# Fitting a minibinder to an Allochromatium H-NS family protein

This site on an H-NS histone family protein from Allochromatium poses two chemical problems at once. Its helices expose greasy side chains bordered by charged ones, while a neighbouring strand and loop offer hydroxyls and backbone groups. A binder has to cover the first surface and supply hydrogen-bond partners wherever it displaces water from the second.

Target sequence: MTDIEQKSTEDLLKEKQELEQRQKEIAEQLKKAKKNSQQEALNKILDLMNTYEIEISDIAIAEKSSKKSRIKSQSAQDTKKPKFPQPPEGKKYFNPETKKSWSGRGPIDDSIRNHPDPDSLLIDK

Starting binder, 93 residues in three helices: SKLMKKMMRITQVYFMSQILDILIQILEFIIENVKSKKSKKRAKDLLDDTEEFKNNIESLKDTDDDDKVEDYIEYFFKLMYRIMILVKKVKNQ

In silico complex, binder last:
């Protein structure tokens, strides 16, 4: 008989479960400590954006103070570009010659919008 | 002049591209380190949209279409706003 057989199988399973739980808890605590350090790095990135005065409005204000651009933008909203078919679930458009893609959101590149056979551009995400 | 407009396009694309690189790094950090499934999924969707947009704005360097440039700039600000909202939610957790 070995020293292990002096403990019941139930005792060994309980010890195994307790060890696994402690390992989980330690891994969680290490992940939280790493997250806090990396959130400090994120905060530094945001401070750099603020320091270099990267403001959301700066680009839009420069474009809108040209006045004609503001009027045309409002007209474009009213006219709406012709609808381009949404990609099927799990698919996106990809033009291999230009390497442009469209997942169904945001502006569509001309090489996709104006492609003579858009269905040929569909690929799996 | 047309040369001045082309230089303005190149500057606008460069500026947006630099900011988009920072936003991509922020989103990748959130995806790797945030536990919330909701926030992680939101960050993955935003990362996909941001990378796609960053690749697509390079076409603006060669366009004469001012309305297109404005549409792209408007979407740029929508992405930036959505990402900053997500960052604030993650920081408050």
């Amino acid at each position: 008989m070995t020293d292990i057989e002096q403990k019941s199988t139930e005792d060994l399973l309980k010890e195994k479960q307790e060890l696994e739980q402690r390992q989980k808890e330690i891994a969680e605590q290490l992940k939280k400590a790493k997250k806090n350090s990396q959130q400090e790095a994120l905060n530094k990135i945001l401070d750099l954006m603020n320091t270099y005065e990267i403001e959301i409005s700066d680009i839009a204000i420069a474009e809108k103070s040209s006045k004609k651009s503001r009027i045309k933008s409002q007209s474009a909203q009213d006219t709406k570009k012709p609808k381009f078919p949404q990609p099927p679930e799990g698919k996106k458009y990809f033009n291999p010659e230009t390497k442009k893609s469209w997942s169904g959101r945001g502006p569509i590149d001309d090489s996709i919008r104006n492609h003579p056979d858009p269905d040929s551009l569909l690929i799996d995400k | 002049s047309k040369l001045m407009k082309k230089m303005m396009r190149i500057t606008q694309v460069y500026f947006m591209s630099q900011i988009l690189d920072i936003l991509i790094q922020i989103l990748e950090f959130i995806i790797e380190n945030v536990k919330s499934k909701k926030s992680k999924k939101r960050a993955k969707d935003l990362l996909d949209d941001t990378e796609e947009f960053k690749n697509n704005i390079e076409s603006l360097k060669d366009t004469d279409d001012d309305d297109k440039v404005e549409d792209y700039i408007e979407y740029f600000f929508k992405l930036m706003y959505r990402i900053m909202i997500l960052v604030k939610k993650v920081k408050n957790q």

All structures and binding effects here come from computation, with nothing measured at the bench. Each variant is made from, and compared with, the best design so far, which I call the template.

## Tryptophan in place of Ile26

Ile26, on the binder's first helix, rests against target Ile45. Here is the prediction for tryptophan: binding is flat. The ring reaches target Gln38, Ala41 and Leu42 as well as Ile45, but binder Arg82 ends up near the similarly charged target Arg105, possibly offsetting the extra packing. Isoleucine stays.

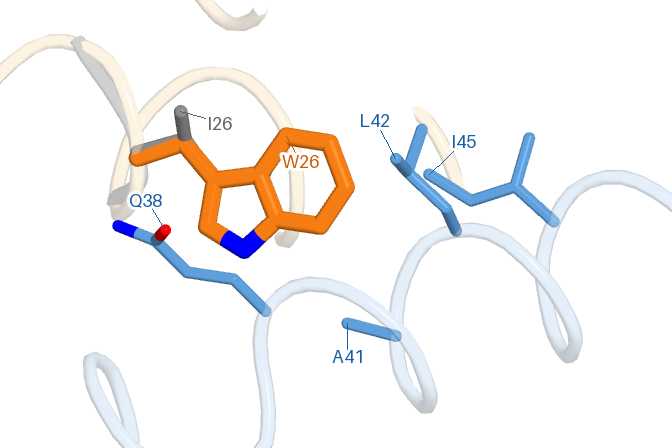
Tryptophan (orange) in place of binder Ile26 (gray, old binder overlaid on the new pose), with target Gln38, Ala41, Leu42 and Ile45 (blue). The close-ups each come from a single predicted structure, whose polar contacts are dashed; the text follows the consensus of the predictions, so the two can differ.

## Histidine in place of Glu70

Glu70, on the binder's third helix, has no consistent target partner. Introducing histidine leaves predicted affinity about unchanged. The binder shifts, but histidine finds no partner either, and the template stands.

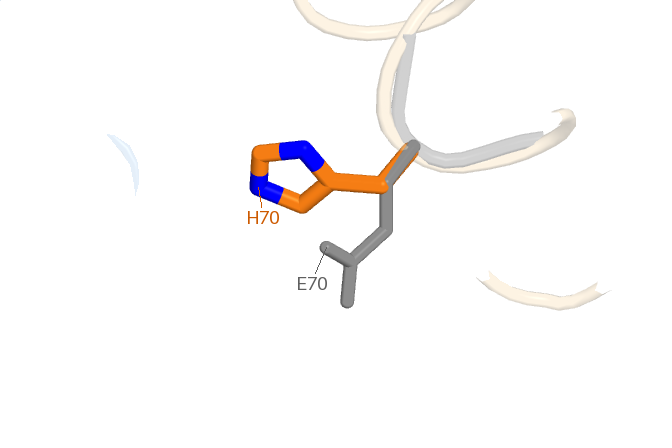
Histidine in place of binder Glu70, with no target residue near enough to draw.

## Tryptophan in place of Glu70

The same unengaged glutamate now gives way to a much larger ring. The computed consequence is preserved binding. Again the binder moves without this position gaining a steady contact, so it probably matters little in this template. Glutamate is retained.

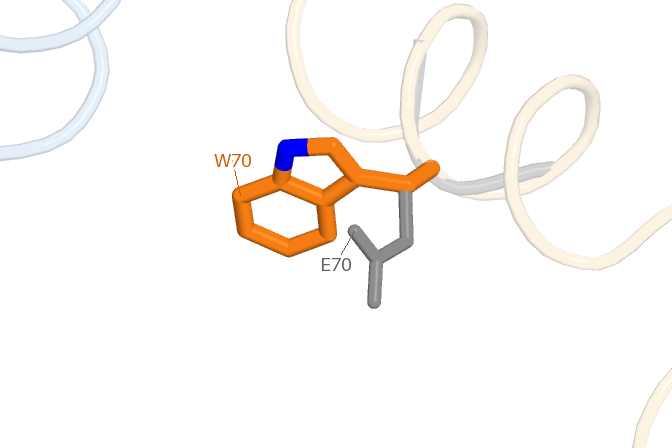
Tryptophan in place of binder Glu70, with no target residue within drawing range.

## Lysine in place of Met84

Met84, also on the binder's third helix, makes no lasting contact with the target. The prediction for lysine is that binding goes up, and this becomes the template.

Lys84 lies against target Met49, hydrogen-bonds to Asn50 and forms a salt bridge with Glu53. Lysine plausibly suits this border because its hydrocarbon stem can cover a greasy residue while its charged tip reaches polar ones. The binder also resettles: its Ile19 meets target Tyr52 and Ile56, its Ile22 meets target Tyr52, and its Phe77 leaves target Ile59.

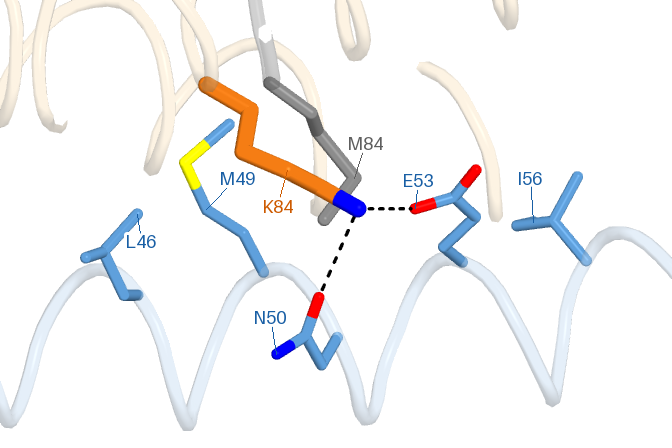
Lysine in place of binder Met84, with target Leu46, Met49, Asn50, Glu53 and Ile56.

## Tyrosine in place of Phe15

Phe15, on the binder's first helix, touches target Ile59. Introducing tyrosine leaves modelled affinity essentially where it was. The ring keeps that contact and adds target Glu15, Leu19 and Ile56, while binder Asp67 loses a salt bridge to target Lys72. Gains and losses may cancel, and phenylalanine stays.

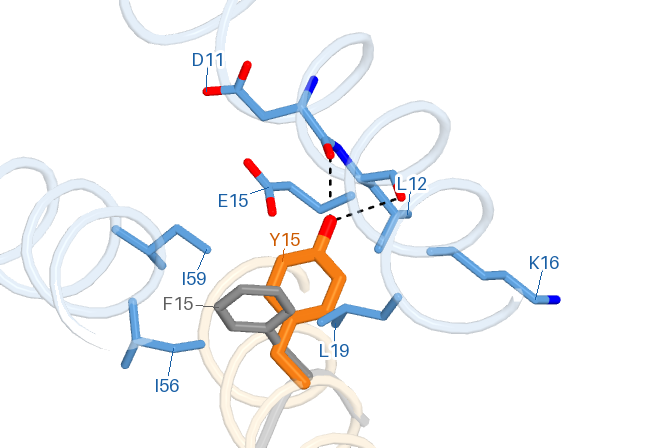
Tyrosine in place of binder Phe15, with target residues including Glu15, Leu19, Ile56 and Ile59.

## Leucine in place of Lys35

Lys35 sits in a binder loop without a regular target partner. The predicted consequence of leucine is strengthened binding, so it is carried forward.

Leucine has no steady partner either. Elsewhere, binder Gln12 gains target Ile59 and binder Phe15 gains target Glu55, while the bridge from binder Asp67 to target Lys72 disappears. The effect may be indirect, since local contacts do not explain it.

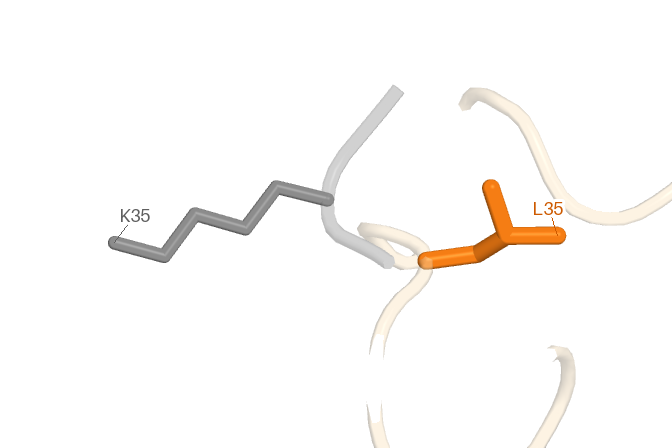
Leucine in place of binder Lys35, with no target residue close enough to show.

## Leucine in place of Phe29

Phe29, on the binder's first helix, only grazes target Ala41 and Ile45. Here is the call for leucine: predicted binding is down. Leucine meets target Leu30 instead, and binder Thr11, Tyr14 and Phe15 pick up target Leu12, Lys16 and Glu15, respectively. Those additions may reflect a less favorable arrangement of the helices. The template keeps its ring.

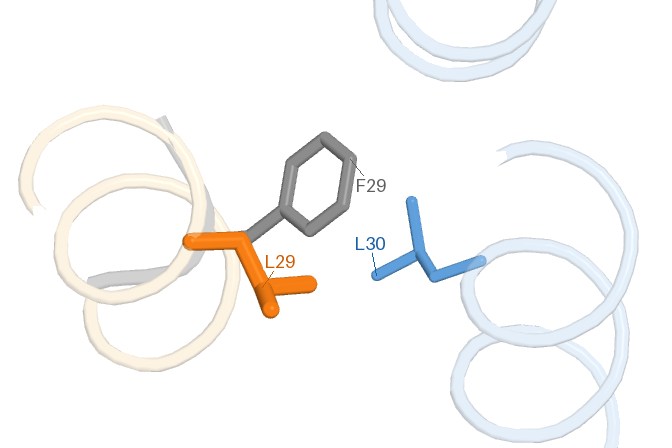
Leucine in place of binder Phe29, with target Leu30.

## Tryptophan in place of Ile26, on the updated template

Binder Ile26 still contacts target Ile45, now in a design carrying Lys84 and Leu35. Introducing tryptophan decreases predicted affinity, and it is dropped.

The ring touches target Gln38 and Leu42 but leaves Ile45. The binder shifts, separating its Arg9, Gln12 and Phe15 from target Glu63, Ile59 and Glu55. Bulk that the starting arrangement tolerates seems to disturb this one.

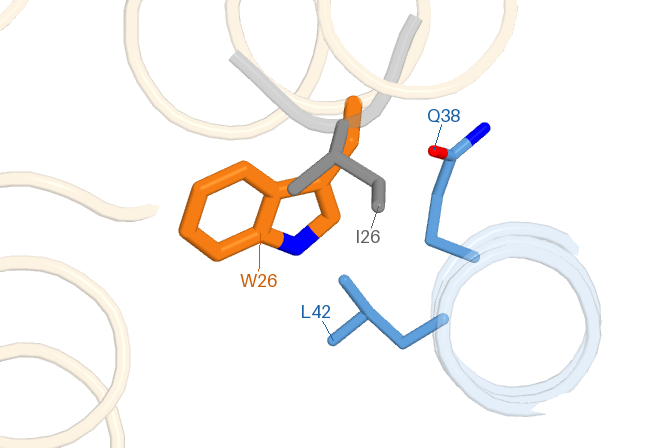
Tryptophan in place of binder Ile26, with target Gln38 and Leu42.

## Leucines in place of Ile22, Glu52 and Lys84

Binder Ile22 touches target Tyr52. Glu52, on the binder's second helix, nestles against target Ser101 and Trp102, hydrogen-bonding to Ser101, Ser103 and the backbone of Trp102 and Ser103. Binder Lys84 engages target Leu46, Met49, Asn50 and Glu53. The computed consequence of three leucines is greatly weakened binding, and none is kept.

In a shifted pose, Leu22 meets target Lys44, Leu52 merely rests on target Ser101, and Leu84 brushes target Ile45 and Ile59. The binder's Arg9, Gln12 and Phe15 lose contacts too. Stripping out two sets of polar bonds is a likely cause, though the blame cannot be divided.

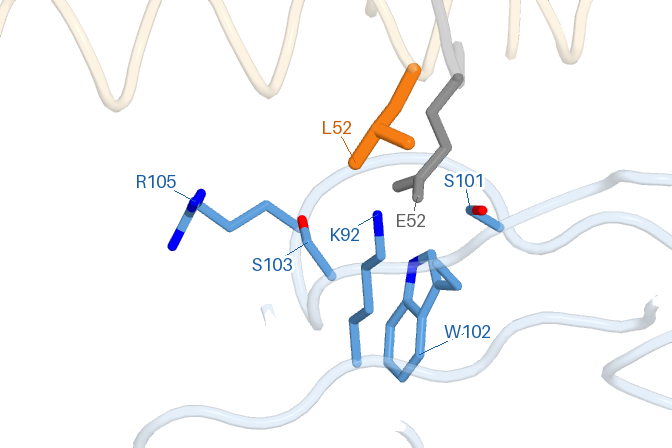
Leucine in place of binder Glu52, with target Lys92, Ser101, Trp102, Ser103 and Arg105.

## Asparagine in place of Glu52

Here binder Glu52, with its bonds along target Ser101 to Ser103, changes alone. The prediction for asparagine is that binding goes down. Only a hydrogen bond to target Ser101 survives, suggesting that the shorter, neutral side chain cannot span the site. Glutamate stays.

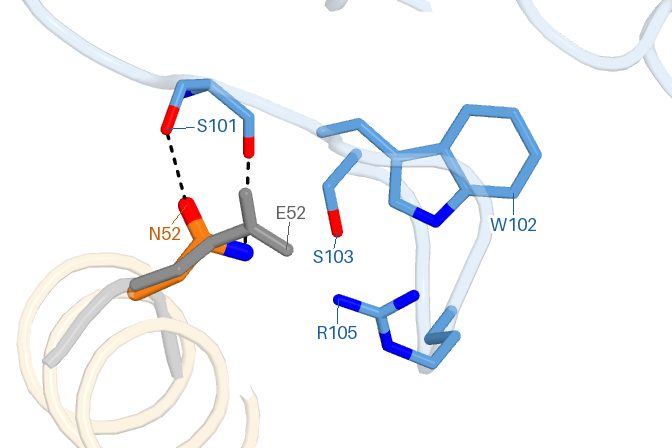
Asparagine in place of binder Glu52, with target Ser101, Trp102, Ser103 and Arg105.

## Aspartate in place of Glu52, alanine in place of Val87, glutamine in place of Lys88

Binder Glu52 changes alongside two third-helix residues: Val87, which covers target Leu42, Ile45 and Leu46, and binder Lys88, which leans on target Leu46. Introducing all three sharply decreases expected affinity, so the template stands.

Asp52 forms a salt bridge with target Lys92 and touches Ser101, but loses the hydrogen bonds. Binder Ala87 and Gln88 each contact only target Leu46, and binder Phe53 leaves target Pro107. Shorter reach at position 52 and thinner packing at 87 could both contribute.

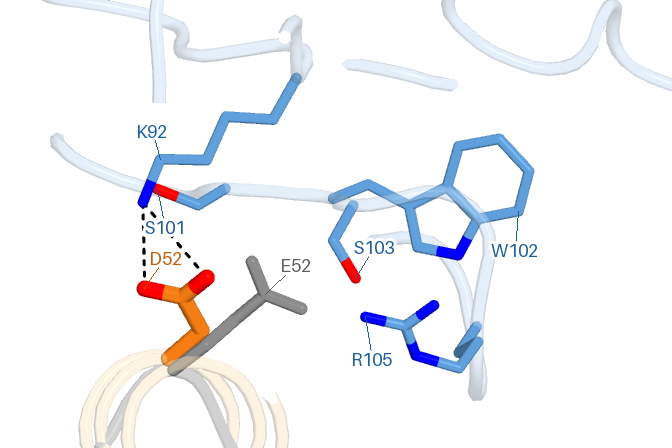
Aspartate in place of binder Glu52, with target Lys92, Ser101, Trp102, Ser103 and Arg105.

## Methionine in place of Ile83

Ile83, on the binder's third helix, sits against target Met49. The modelled consequence of methionine is weakened binding. That contact persists, while binder Phe15 loses target Glu55. A flexible, unbranched chain may support the interface less well, but the contacts give no clear explanation. Isoleucine is retained.

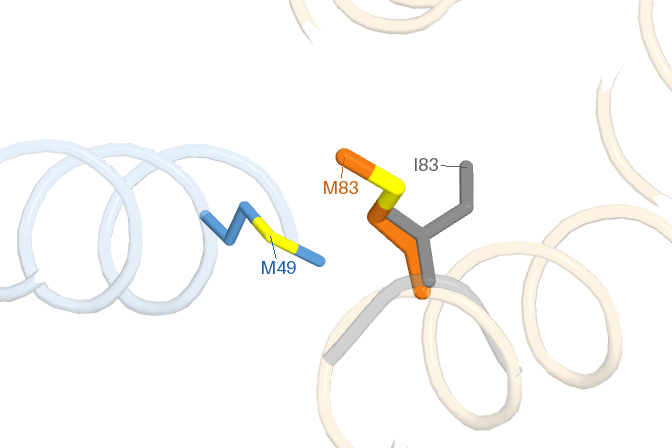
Methionine in place of binder Ile83, with target Met49.

## Alanine in place of Ile26, glutamine in place of Asn33, leucine in place of Ile83

The two binder isoleucines touch target Ile45 and Met49, respectively, and Asn33, on the binder's first helix, makes a backbone hydrogen bond to target Gln38. Here is the call for the trio: computed binding is flat.

Ala26 and Leu83 keep the old partners, and Gln33 both touches and hydrogen-bonds to target Gln38. Losses elsewhere, including binder Asp49's bond to target Ser103, may balance any gain. The template is unchanged.

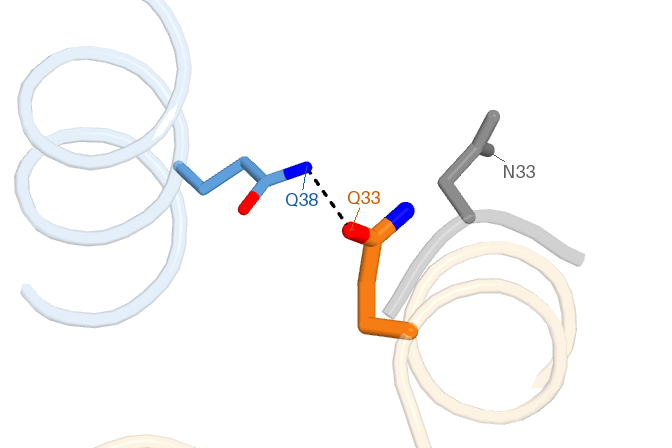
Glutamine in place of binder Asn33, with target Gln38.

## Tyrosine in place of Val69

Val69, early in the binder's third helix, just brushes target Glu63. Introducing tyrosine lowers predicted affinity. The ring presses against that glutamate, perhaps shielding its charge from water without compensation. Valine stays.

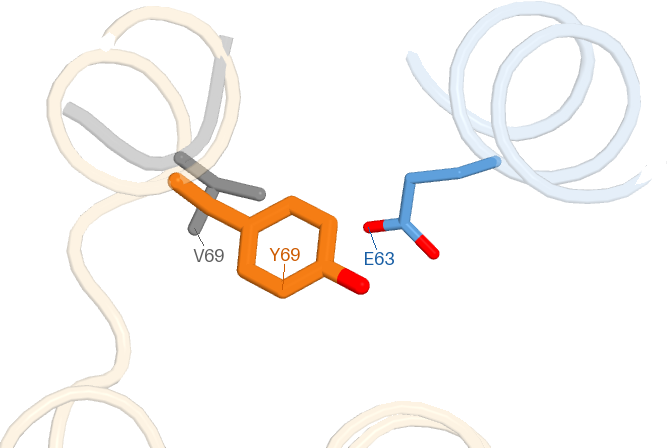
Tyrosine in place of binder Val69, with target Glu63.

## Glycine in place of Ile30, histidine in place of Asn56, valine in place of Phe76

This variant alters each binder helix. Ile30 grazes target Leu42, binder Asn56 touches target Lys100 and bonds to Ser101's backbone, and binder Phe76 covers target Ile56. The expected consequence is weaker binding, so none carries forward.

Gly30 has no steady contact, Val76 keeps its partner, and His56 adds target Asp109 and a bond to Pro107's backbone. First-helix contacts rearrange, with binder Ile19 leaving target Tyr52. Glycine may loosen that helix, although its effect is not isolated.

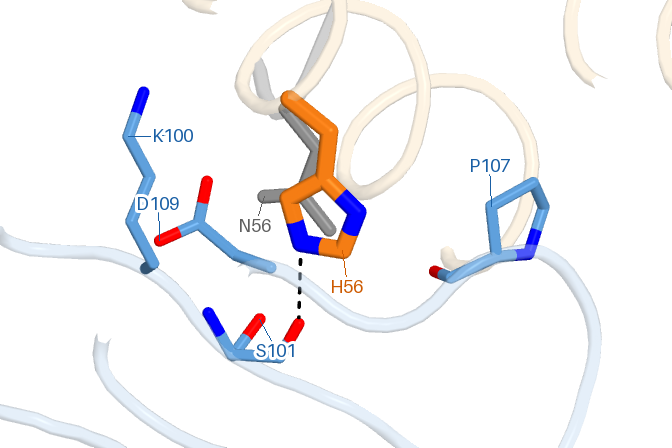
Histidine in place of binder Asn56, with target Lys100, Ser101, Pro107 and Asp109.

## Valine in place of Ile22, tyrosine in place of Asn33, lysine in place of Glu51

Binder Ile22 contacts target Tyr52, binder Asn33 bonds through its backbone to target Gln38, and the binder's second-helix Glu51 has no regular partner. The prediction for this set is that binding goes up, and all three enter the template.

Val22 and Tyr33 preserve the old contacts, and Lys51 remains unengaged. Binder Leu23 gains target Tyr52 and binder Met80 gains target Ile56, while binder Phe77 leaves target Glu53. The helices may seat more snugly, but no single replacement can claim the credit.

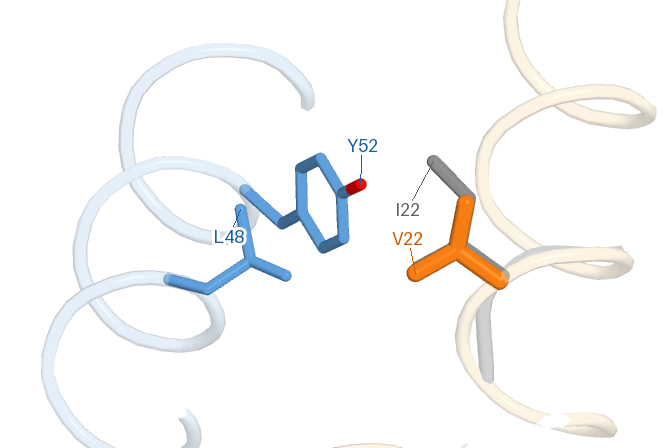
Valine in place of binder Ile22, with target Leu48 and Tyr52.

## Threonines in place of Ser17 and Gln18, glutamate in place of Lys61

Ser17 and Gln18 on the binder's first helix, and Lys61 on its second, all lack stable target contacts. Introducing these replacements leaves predicted affinity about the same. The new residues are equally unengaged, which probably explains the result, and they are not adopted.

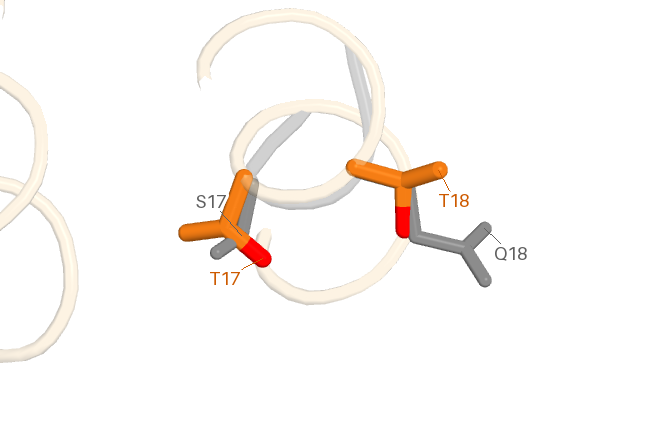
Threonines in place of binder Ser17 and Gln18, with no target residue near enough to draw.

## What this target wants from a binder

The best design carries Val22, Tyr33, Leu35, Lys51 and Lys84. It is predicted to bind far better than the start, with a confidently modelled interface.

Final sequence: SKLMKKMMRITQVYFMSQILDVLIQILEFIIEYVLSKKSKKRAKDLLDDTKEFKNNIESLKDTDDDDKVEDYIEYFFKLMYRIKILVKKVKNQ

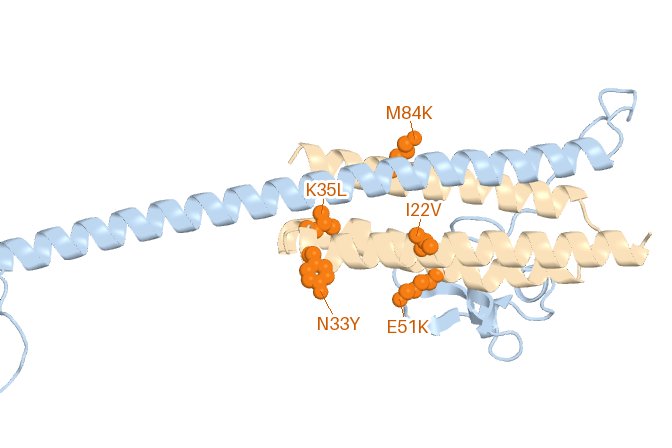
The whole final complex, with the target pale blue, the binder pale orange and side chains that differ from the start as orange spheres.

The predictions favor a hydrophobic face on the binder's first and third helices. Its Phe15, Ile19, Val22, Leu23, Ile26, Phe29, Phe76, Met80, Ile83 and Val87 cover target Leu42, Ile45, Leu46, Met49, Tyr52, Ile56 and Ile59. At the edge, binder position 84 does well with lysine, which reaches target Asn50 and Glu53. Leucine is favored at binder position 35, despite having no steady contact.

On the polar side, the predictions favor glutamate at binder position 52, apparently for its reach along target Ser101 to Ser103. Around it, binder Asp49 pairs with target Arg105, and binder Asn55 and Asn56 bond to the strand's backbone.

They argue against shortening binder Glu52 or trading the polar anchors for leucines, and against leucine at 29, tyrosine at 69, methionine at 83 and, in the improved binder, tryptophan at 26. Touching more of the target does not by itself improve predicted binding, so judge each replacement by what happens across the whole interface.